Student: The target is a ferric uptake regulator family protein from Lachnospiraceae, possibly just one domain of it.

Target sequence: MSQEERLQEIMKRLKENGYRITSQRKMLLEVILGNEHSSCKEIYFAAKQIDKKLGIATVYRTVQLLEDLELVKKEMAVQL

Starting nanobody, numbered sequentially: QVQLVESGGGSVQAGGSLRLSCAASGSISGIVIRGWYRQAPGKQRELVAAILIAGSEYYADFVKGRFTISRDNAKNTVYLQMNSLKPEDTAVYYCKALANDRSQGRRLYDYWGQGTQVTVSS

Tutor: Every structure and binding effect here is a computational prediction, not a measurement.

Student: The first candidate is p.Leu52Val + p.Ile53Val, in CDR2. Leu52 rests against the target's Met27, Glu30 and Ile50, and Ile53 against its Gln3 and Glu30. Does this improve binding?

Tutor: No, a regression is predicted, with no reliable pose to inspect. Shortening both side chains may leave this helical surface poorly covered.

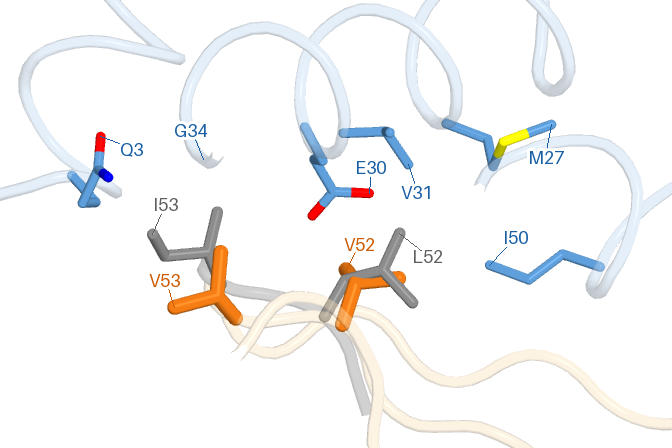
Substitutions p.Leu52Val + p.Ile53Val near target Met27, Glu30 and Ile50, with old side chains gray, new ones orange and target residues blue. Dashes in these pictures mark polar contacts in a single prediction; the text goes by what most predictions agree on, which may be fewer bonds.

Student: In CDR1, Val32 touches the target's Gly34 and Asn35. What affinity change is expected for p.Val32His?

Tutor: A decrease. Histidine keeps those contacts and adds a hydrogen bond to the backbone of Gly34, so the contacts don't explain the loss.

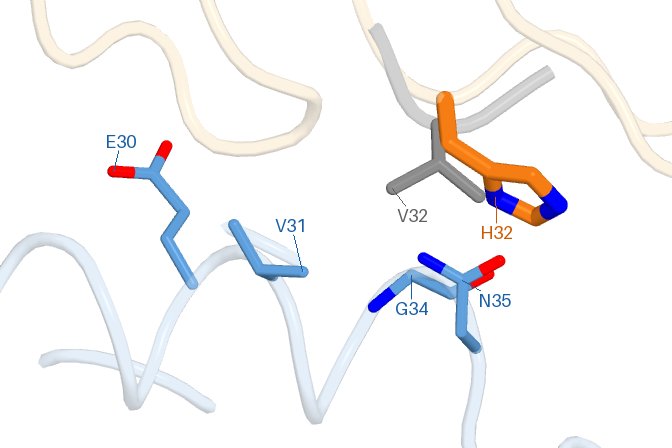
Substitution p.Val32His beside target Gly34 and Asn35.

Student: Ile33 grazes the target's Val31 and Ala46. Ala54 nestles against its Glu4, Leu7 and Glu30, with a backbone hydrogen bond to Glu30. Does p.Ile33Val + p.Ala54Ile make the binder less effective?

Tutor: Yes, far less effective in the prediction, and its placement is uncertain. Isoleucine may crowd the space alanine fits, though either substitution could be responsible.

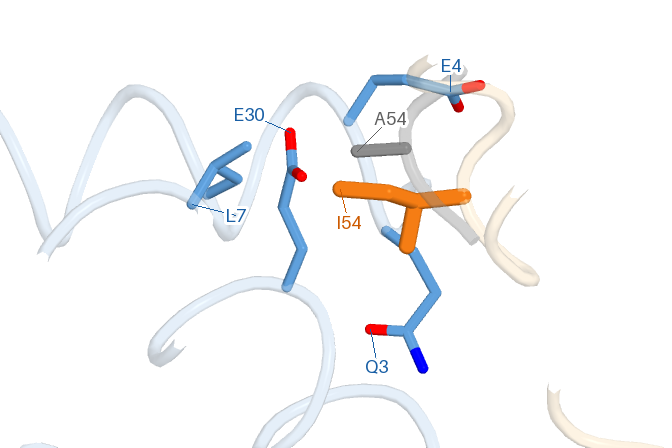
Substitution p.Ala54Ile among target Gln3, Glu4, Leu7 and Glu30.

Student: Lys96, in CDR3, hydrogen-bonds to the target's Gln49. Would binding suffer with p.Lys96Tyr?

Tutor: No, it is predicted to improve, and this becomes the template, the design that further substitutions build on. Tyrosine only brushes Gln49. Elsewhere, Ile53 gains a backbone hydrogen bond to target Glu30, while Leu108 loses touch with target Asn35. The benefit may come indirectly, from a shift in how the binder sits.

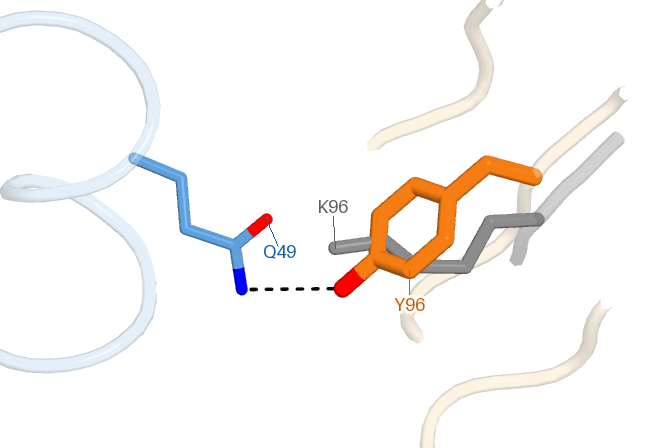
Substitution p.Lys96Tyr beside target Gln49.

Student: Leu52 now touches the target's Glu30 and Ile50, and Ile53 its Gln3 and Glu30. Which way does binding move with p.Leu52Val + p.Ile53Leu?

Tutor: Downward, by prediction. Val52 no longer reaches Ile50, and Leu53 keeps only Gln3. The backbones of binder residues 53 to 55 lose their hydrogen bonds to Glu30. Tyr58 gains one, among other new contacts, but that apparently cannot offset a loosened loop.

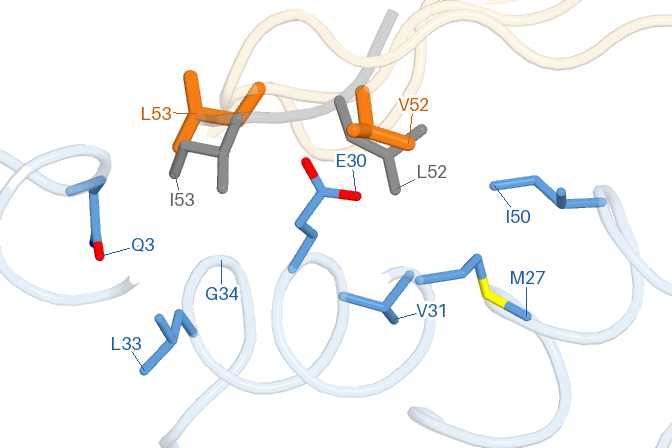
Substitutions p.Leu52Val + p.Ile53Leu near target Gln3, Glu30 and Ile50.

Student: Besides Leu52 on the target's Glu30 and Ile50, Ser56 hydrogen-bonds to its Glu30, Arg106 lies against its His37 and Leu108 against its Glu42. What would you expect from p.Leu52Ile + p.Ser56Gly + p.Arg106Gln + p.Leu108Pro?

Tutor: Probably weaker binding. Ile52 adds target Met27 and Val31, and Pro108 adds target Phe45, but Gln106 leaves His37. Gly56 keeps only a backbone bond to Glu30, and Ile53 loses its own. A poorer grip on Glu30 is a plausible cause, though no substitution is isolated.

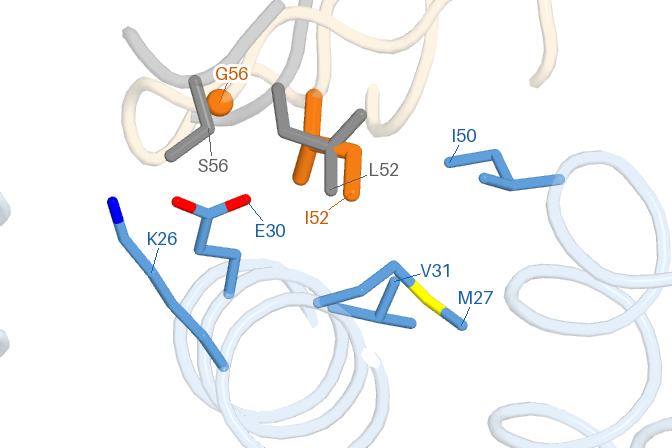
Substitutions p.Leu52Ile + p.Ser56Gly around target Met27, Glu30, Val31 and Ile50.

Student: The binder's Gly30 skims target Gly34, Ile53 and Ala54 hold target Glu30 and touch the first helix, and Asn100 hydrogen-bonds to target Asn35 and Ser38. Is p.Gly30Thr + p.Ile53Asn + p.Ala54Asn + p.Asn100Leu an improvement?

Tutor: No, the prediction is a large regression, without a dependable pose. Nonpolar contact residues turn polar while a hydrogen-bonding side chain turns nonpolar, so both patches may be mismatched.

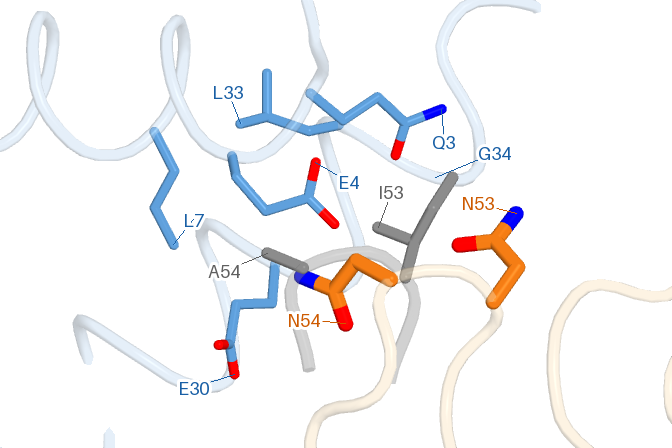
Substitutions p.Ile53Asn + p.Ala54Asn near target Gln3, Leu7 and Glu30.

Student: What affinity change is expected for p.Arg106Gln alone, given that arginine lies against the target's His37?

Tutor: None to speak of, so the template stays. Glutamine gives up His37 and just brushes target Glu42. Arginine's charge and contact seem to contribute little, which suggests the earlier loss involving Gln106 came from the accompanying substitutions.

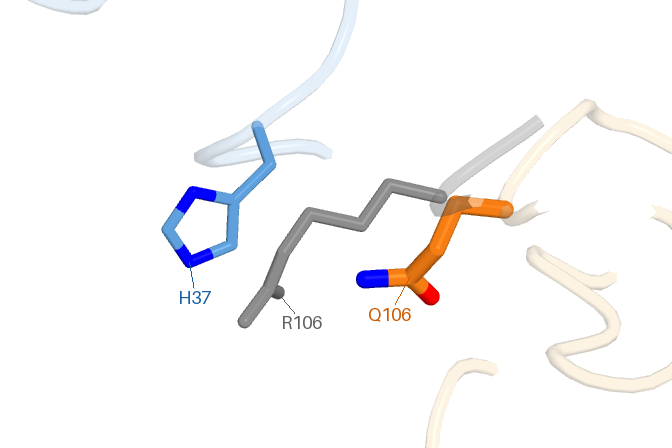
Substitution p.Arg106Gln beside target His37.

Student: Does p.Leu52Phe, replacing the leucine against the target's Glu30 and Ile50, make the binder less effective?

Tutor: Yes, much less effective by prediction, and no trustworthy pose emerges. A rigid ring is probably too bulky here. Since candidates with valine or isoleucine also fall short, shape seems to matter as well as hydrophobicity.

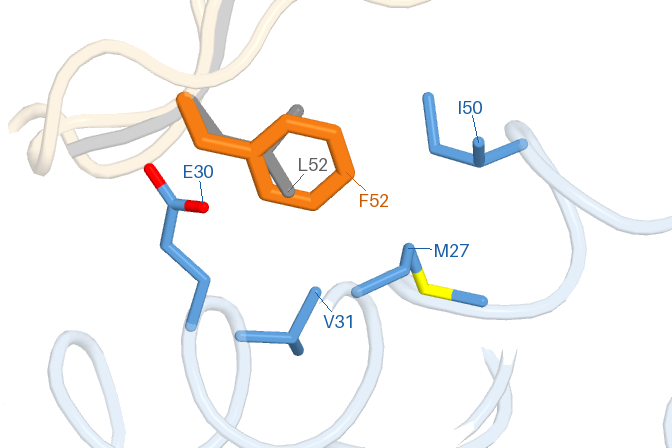
Substitution p.Leu52Phe, laid onto the template's pose, near target Met27, Glu30, Val31 and Ile50.

Student: Arg107 makes only glancing contact with the target's Glu42. Would binding suffer with p.Arg107Trp?

Tutor: Yes, it is predicted to suffer. Tryptophan's contact is just as marginal, while Ile33 picks up target Ala46 and Val32 loses target Val31. Removing a positive charge near a glutamate may cost some attraction, but the contacts don't settle it.

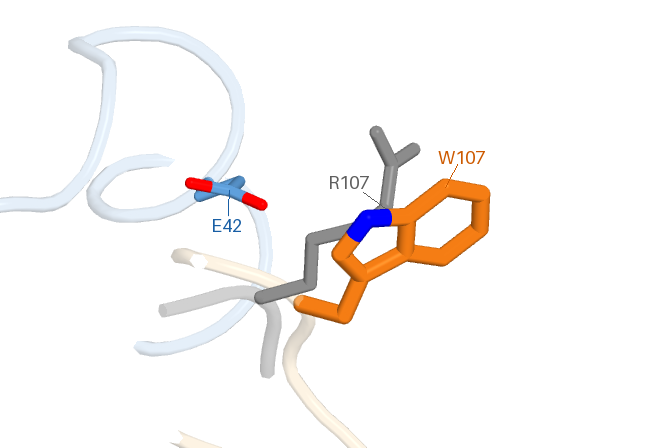
Substitution p.Arg107Trp beside target Glu42.

Student: Ser56 hydrogen-bonds to the target's Glu30, and Tyr58 covers its Met27 and Ile50. Which way does binding move with p.Ser56Asp + p.Tyr58Leu?

Tutor: Sharply downward in the prediction, with no convincing placement. Aspartate would put a negative charge next to Glu30, and leucine lacks tyrosine's broad ring. Either could hurt.

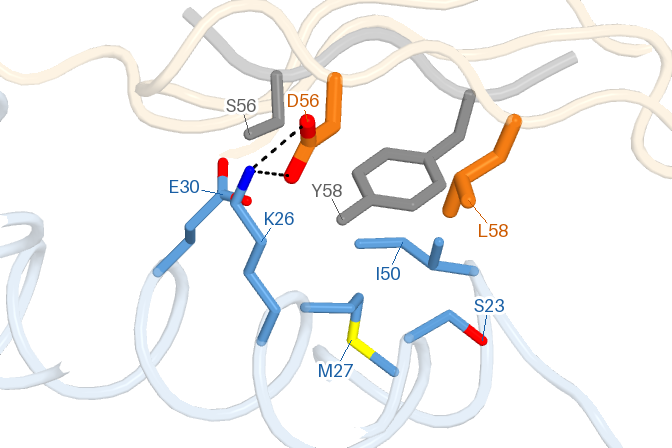
Substitutions p.Ser56Asp + p.Tyr58Leu near target Met27, Glu30 and Ile50.

Student: Arg106 meets the target's His37, and Leu108 its Glu42. What would you expect p.Arg106Tyr + p.Leu108Asn to do?

Tutor: Probably strengthen binding a great deal, making this the new template. Tyr106 lies against His37 and target Ser38, with a backbone hydrogen bond to Ser38. Asn108 hydrogen-bonds to target Asn35 and Glu42, engaging Glu42 through its backbone too. An amide likely suits these polar neighbors better than leucine, although the pair shares the credit. The gain comes despite Ile53 losing its bond to target Glu30.

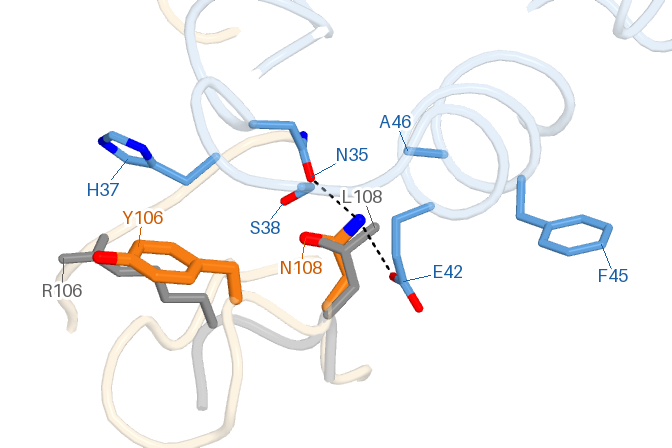
Substitutions p.Arg106Tyr + p.Leu108Asn near target Asn35, His37, Ser38 and Glu42.

Student: Tyr106 and Asn108 hold those contacts, Ile53 touches the target's Gln3 and Glu30, and Ala54 its Glu4, Leu7 and Glu30. Does p.Ile53Phe + p.Ala54Leu + p.Tyr106Glu + p.Asn108Leu improve binding?

Tutor: No, a large regression is predicted. Phe53 trades Glu30 for target Leu33 and Gly34. Leu54 adds Gln3, but both it and Gly55 lose their backbone bonds to Glu30. Glu106 keeps the backbone bond to Ser38 but no longer rests against it, and Leu108 lacks asparagine's hydrogen bonds. Extra bulk seems a poor exchange for these polar contacts.

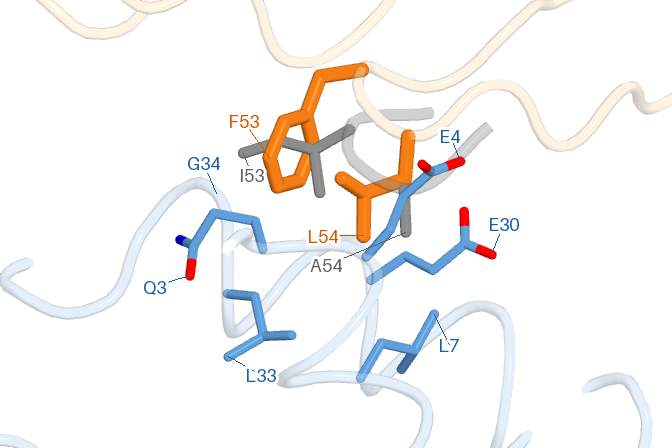
Substitutions p.Ile53Phe + p.Ala54Leu near target Gln3, Glu30, Leu33 and Gly34.

Student: In this template, Gly55 hydrogen-bonds to the target's Glu30, Tyr58 to the backbone of its Met27, Tyr96 to its Gln49, and Asn108 to its Asn35 and Glu42. What affinity change is expected for p.Gly55Asn + p.Tyr58Arg + p.Tyr96His + p.Asn108Ala?

Tutor: A large decrease, with the pose left unresolved. Alanine cannot make side-chain hydrogen bonds, arginine brings charge to the nonpolar patch under Tyr58, and replacing glycine may strain the turn. Their effects can't be separated.

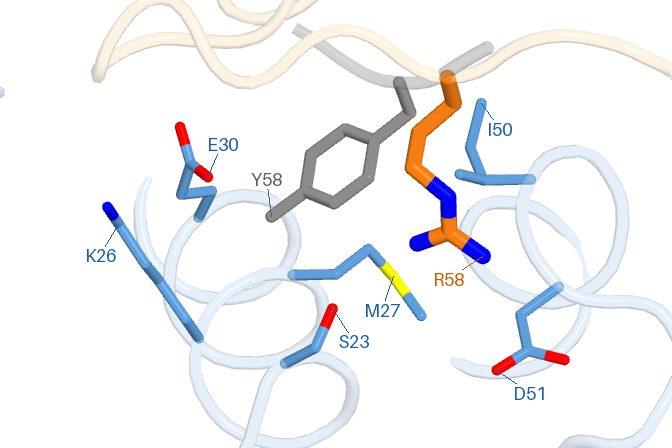
Substitution p.Tyr58Arg near target Met27, Glu30 and Ile50.

Student: Val32 touches the target's Val31 and Gly34, Tyr96 rests on and bonds to its Gln49, and Glu57 and Gln104 have no lasting target contact. Does p.Val32His + p.Glu57Thr + p.Tyr96Lys + p.Gln104Thr make the binder less effective?

Tutor: No, it is predicted to be more effective and becomes the template. His32 touches Gly34 and hydrogen-bonds to target Asn35, the restored Lys96 bonds to Gln49, and neither threonine engages the target steadily. Asn100 gains a bond to the backbone of Gly34, while some contacts elsewhere disappear, including binder Tyr37's bond to Gln49. Earlier, His32 alone is unfavorable and Tyr96 beats lysine, so either the surroundings change their value or the threonines compensate.

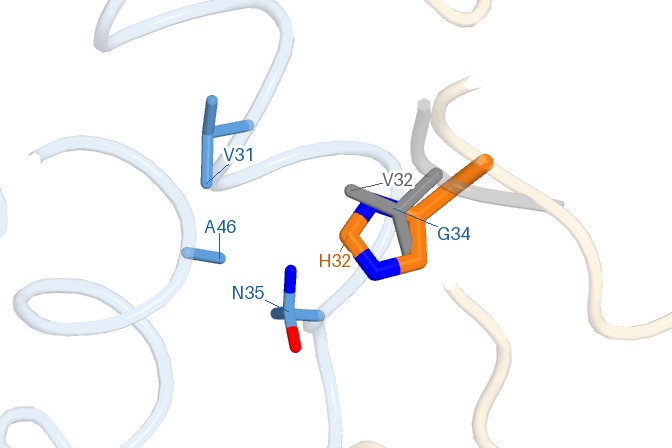
Substitution p.Val32His near target Val31, Gly34 and Asn35.

Student: Ala54 now sits against the target's Gln3, Leu7 and Glu30, and Tyr106 against its His37 and Ser38. Would binding suffer with p.Ala54Leu + p.Tyr106Arg?

Tutor: Yes, severely, according to the prediction, and no credible pose results. Every candidate enlarging Ala54 fares much worse, which suggests tight space, but each carries other substitutions. Here, losing the ring at 106 may also matter.

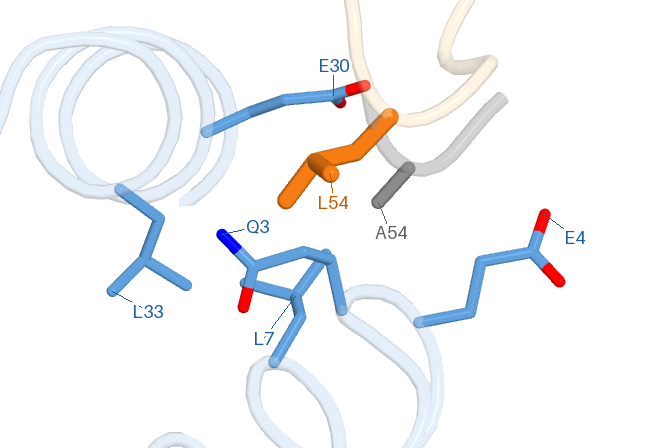
Substitution p.Ala54Leu near target Gln3, Leu7 and Glu30.

Student: Tyr58 covers the target's Met27 and Ile50 and hydrogen-bonds to the backbone of Met27. Which way does binding move with p.Tyr58Ile?

Tutor: Steeply downward, as computed. Isoleucine keeps Ile50 but loses Met27 altogether. This lone substitution suggests that tyrosine's reach and hydroxyl matter, consistent with the poor showing of candidates carrying leucine or arginine there.

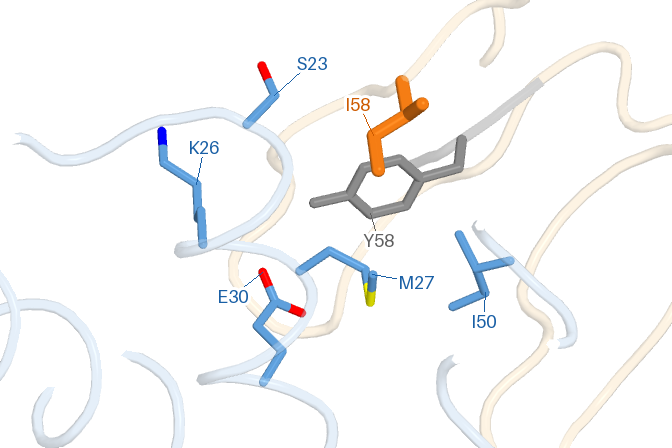
Substitution p.Tyr58Ile near target Met27 and Ile50.

Student: Which design comes out best overall?

Tutor: The template carrying p.Val32His + p.Glu57Thr + p.Gln104Thr + p.Arg106Tyr + p.Leu108Asn relative to the start, with position 96 back at lysine. It is predicted to bind far better than the starting nanobody, with a confidently modelled interface.

Its sequence is: QVQLVESGGGSVQAGGSLRLSCAASGSISGIHIRGWYRQAPGKQRELVAAILIAGSTYYADFVKGRFTISRDNAKNTVYLQMNSLKPEDTAVYYCKALANDRSTGYRNYDYWGQGTQVTVSS

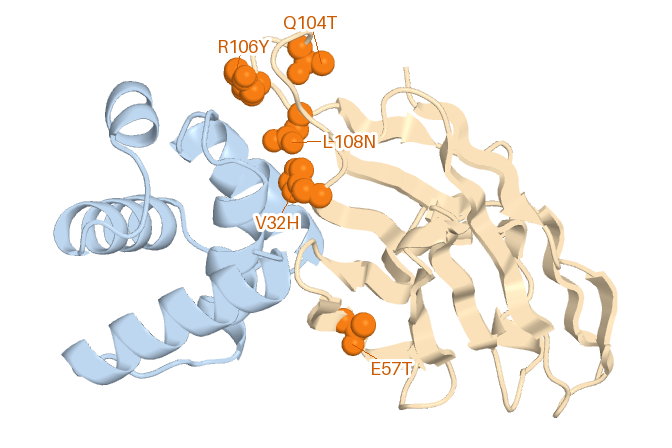
The whole final complex, with the target pale blue, the binder pale orange and side chains that differ from the start as orange spheres.

Student: What does this target want from a binder?

Tutor: The predictions favor a close-fitting CDR2 around the target's Glu30. Small Ala54 and Gly55 offer it backbone hydrogen bonds, and Ser56 offers a hydroxyl. Leu52 and Tyr58 cover target Met27 and Ile50, with Ile53 reaching target Gln3.

In CDR3, they favor aromatic Tyr106 against target His37 and Ser38, paired with polar Asn108 bonding to target Asn35 and Glu42. Asn100 bonds to the same target loop, and Arg107 stays near Glu42. Lysine or tyrosine at 96 can serve target Gln49, while His32 is supported only in combination.

The clearest things to avoid are phenylalanine at 52, isoleucine at 58, tryptophan at 107 and histidine at 32 as a lone change to the starting design. Combined substitutions also argue against bulk at 54, negative charge at 56 and a return to nonpolar side chains at 108.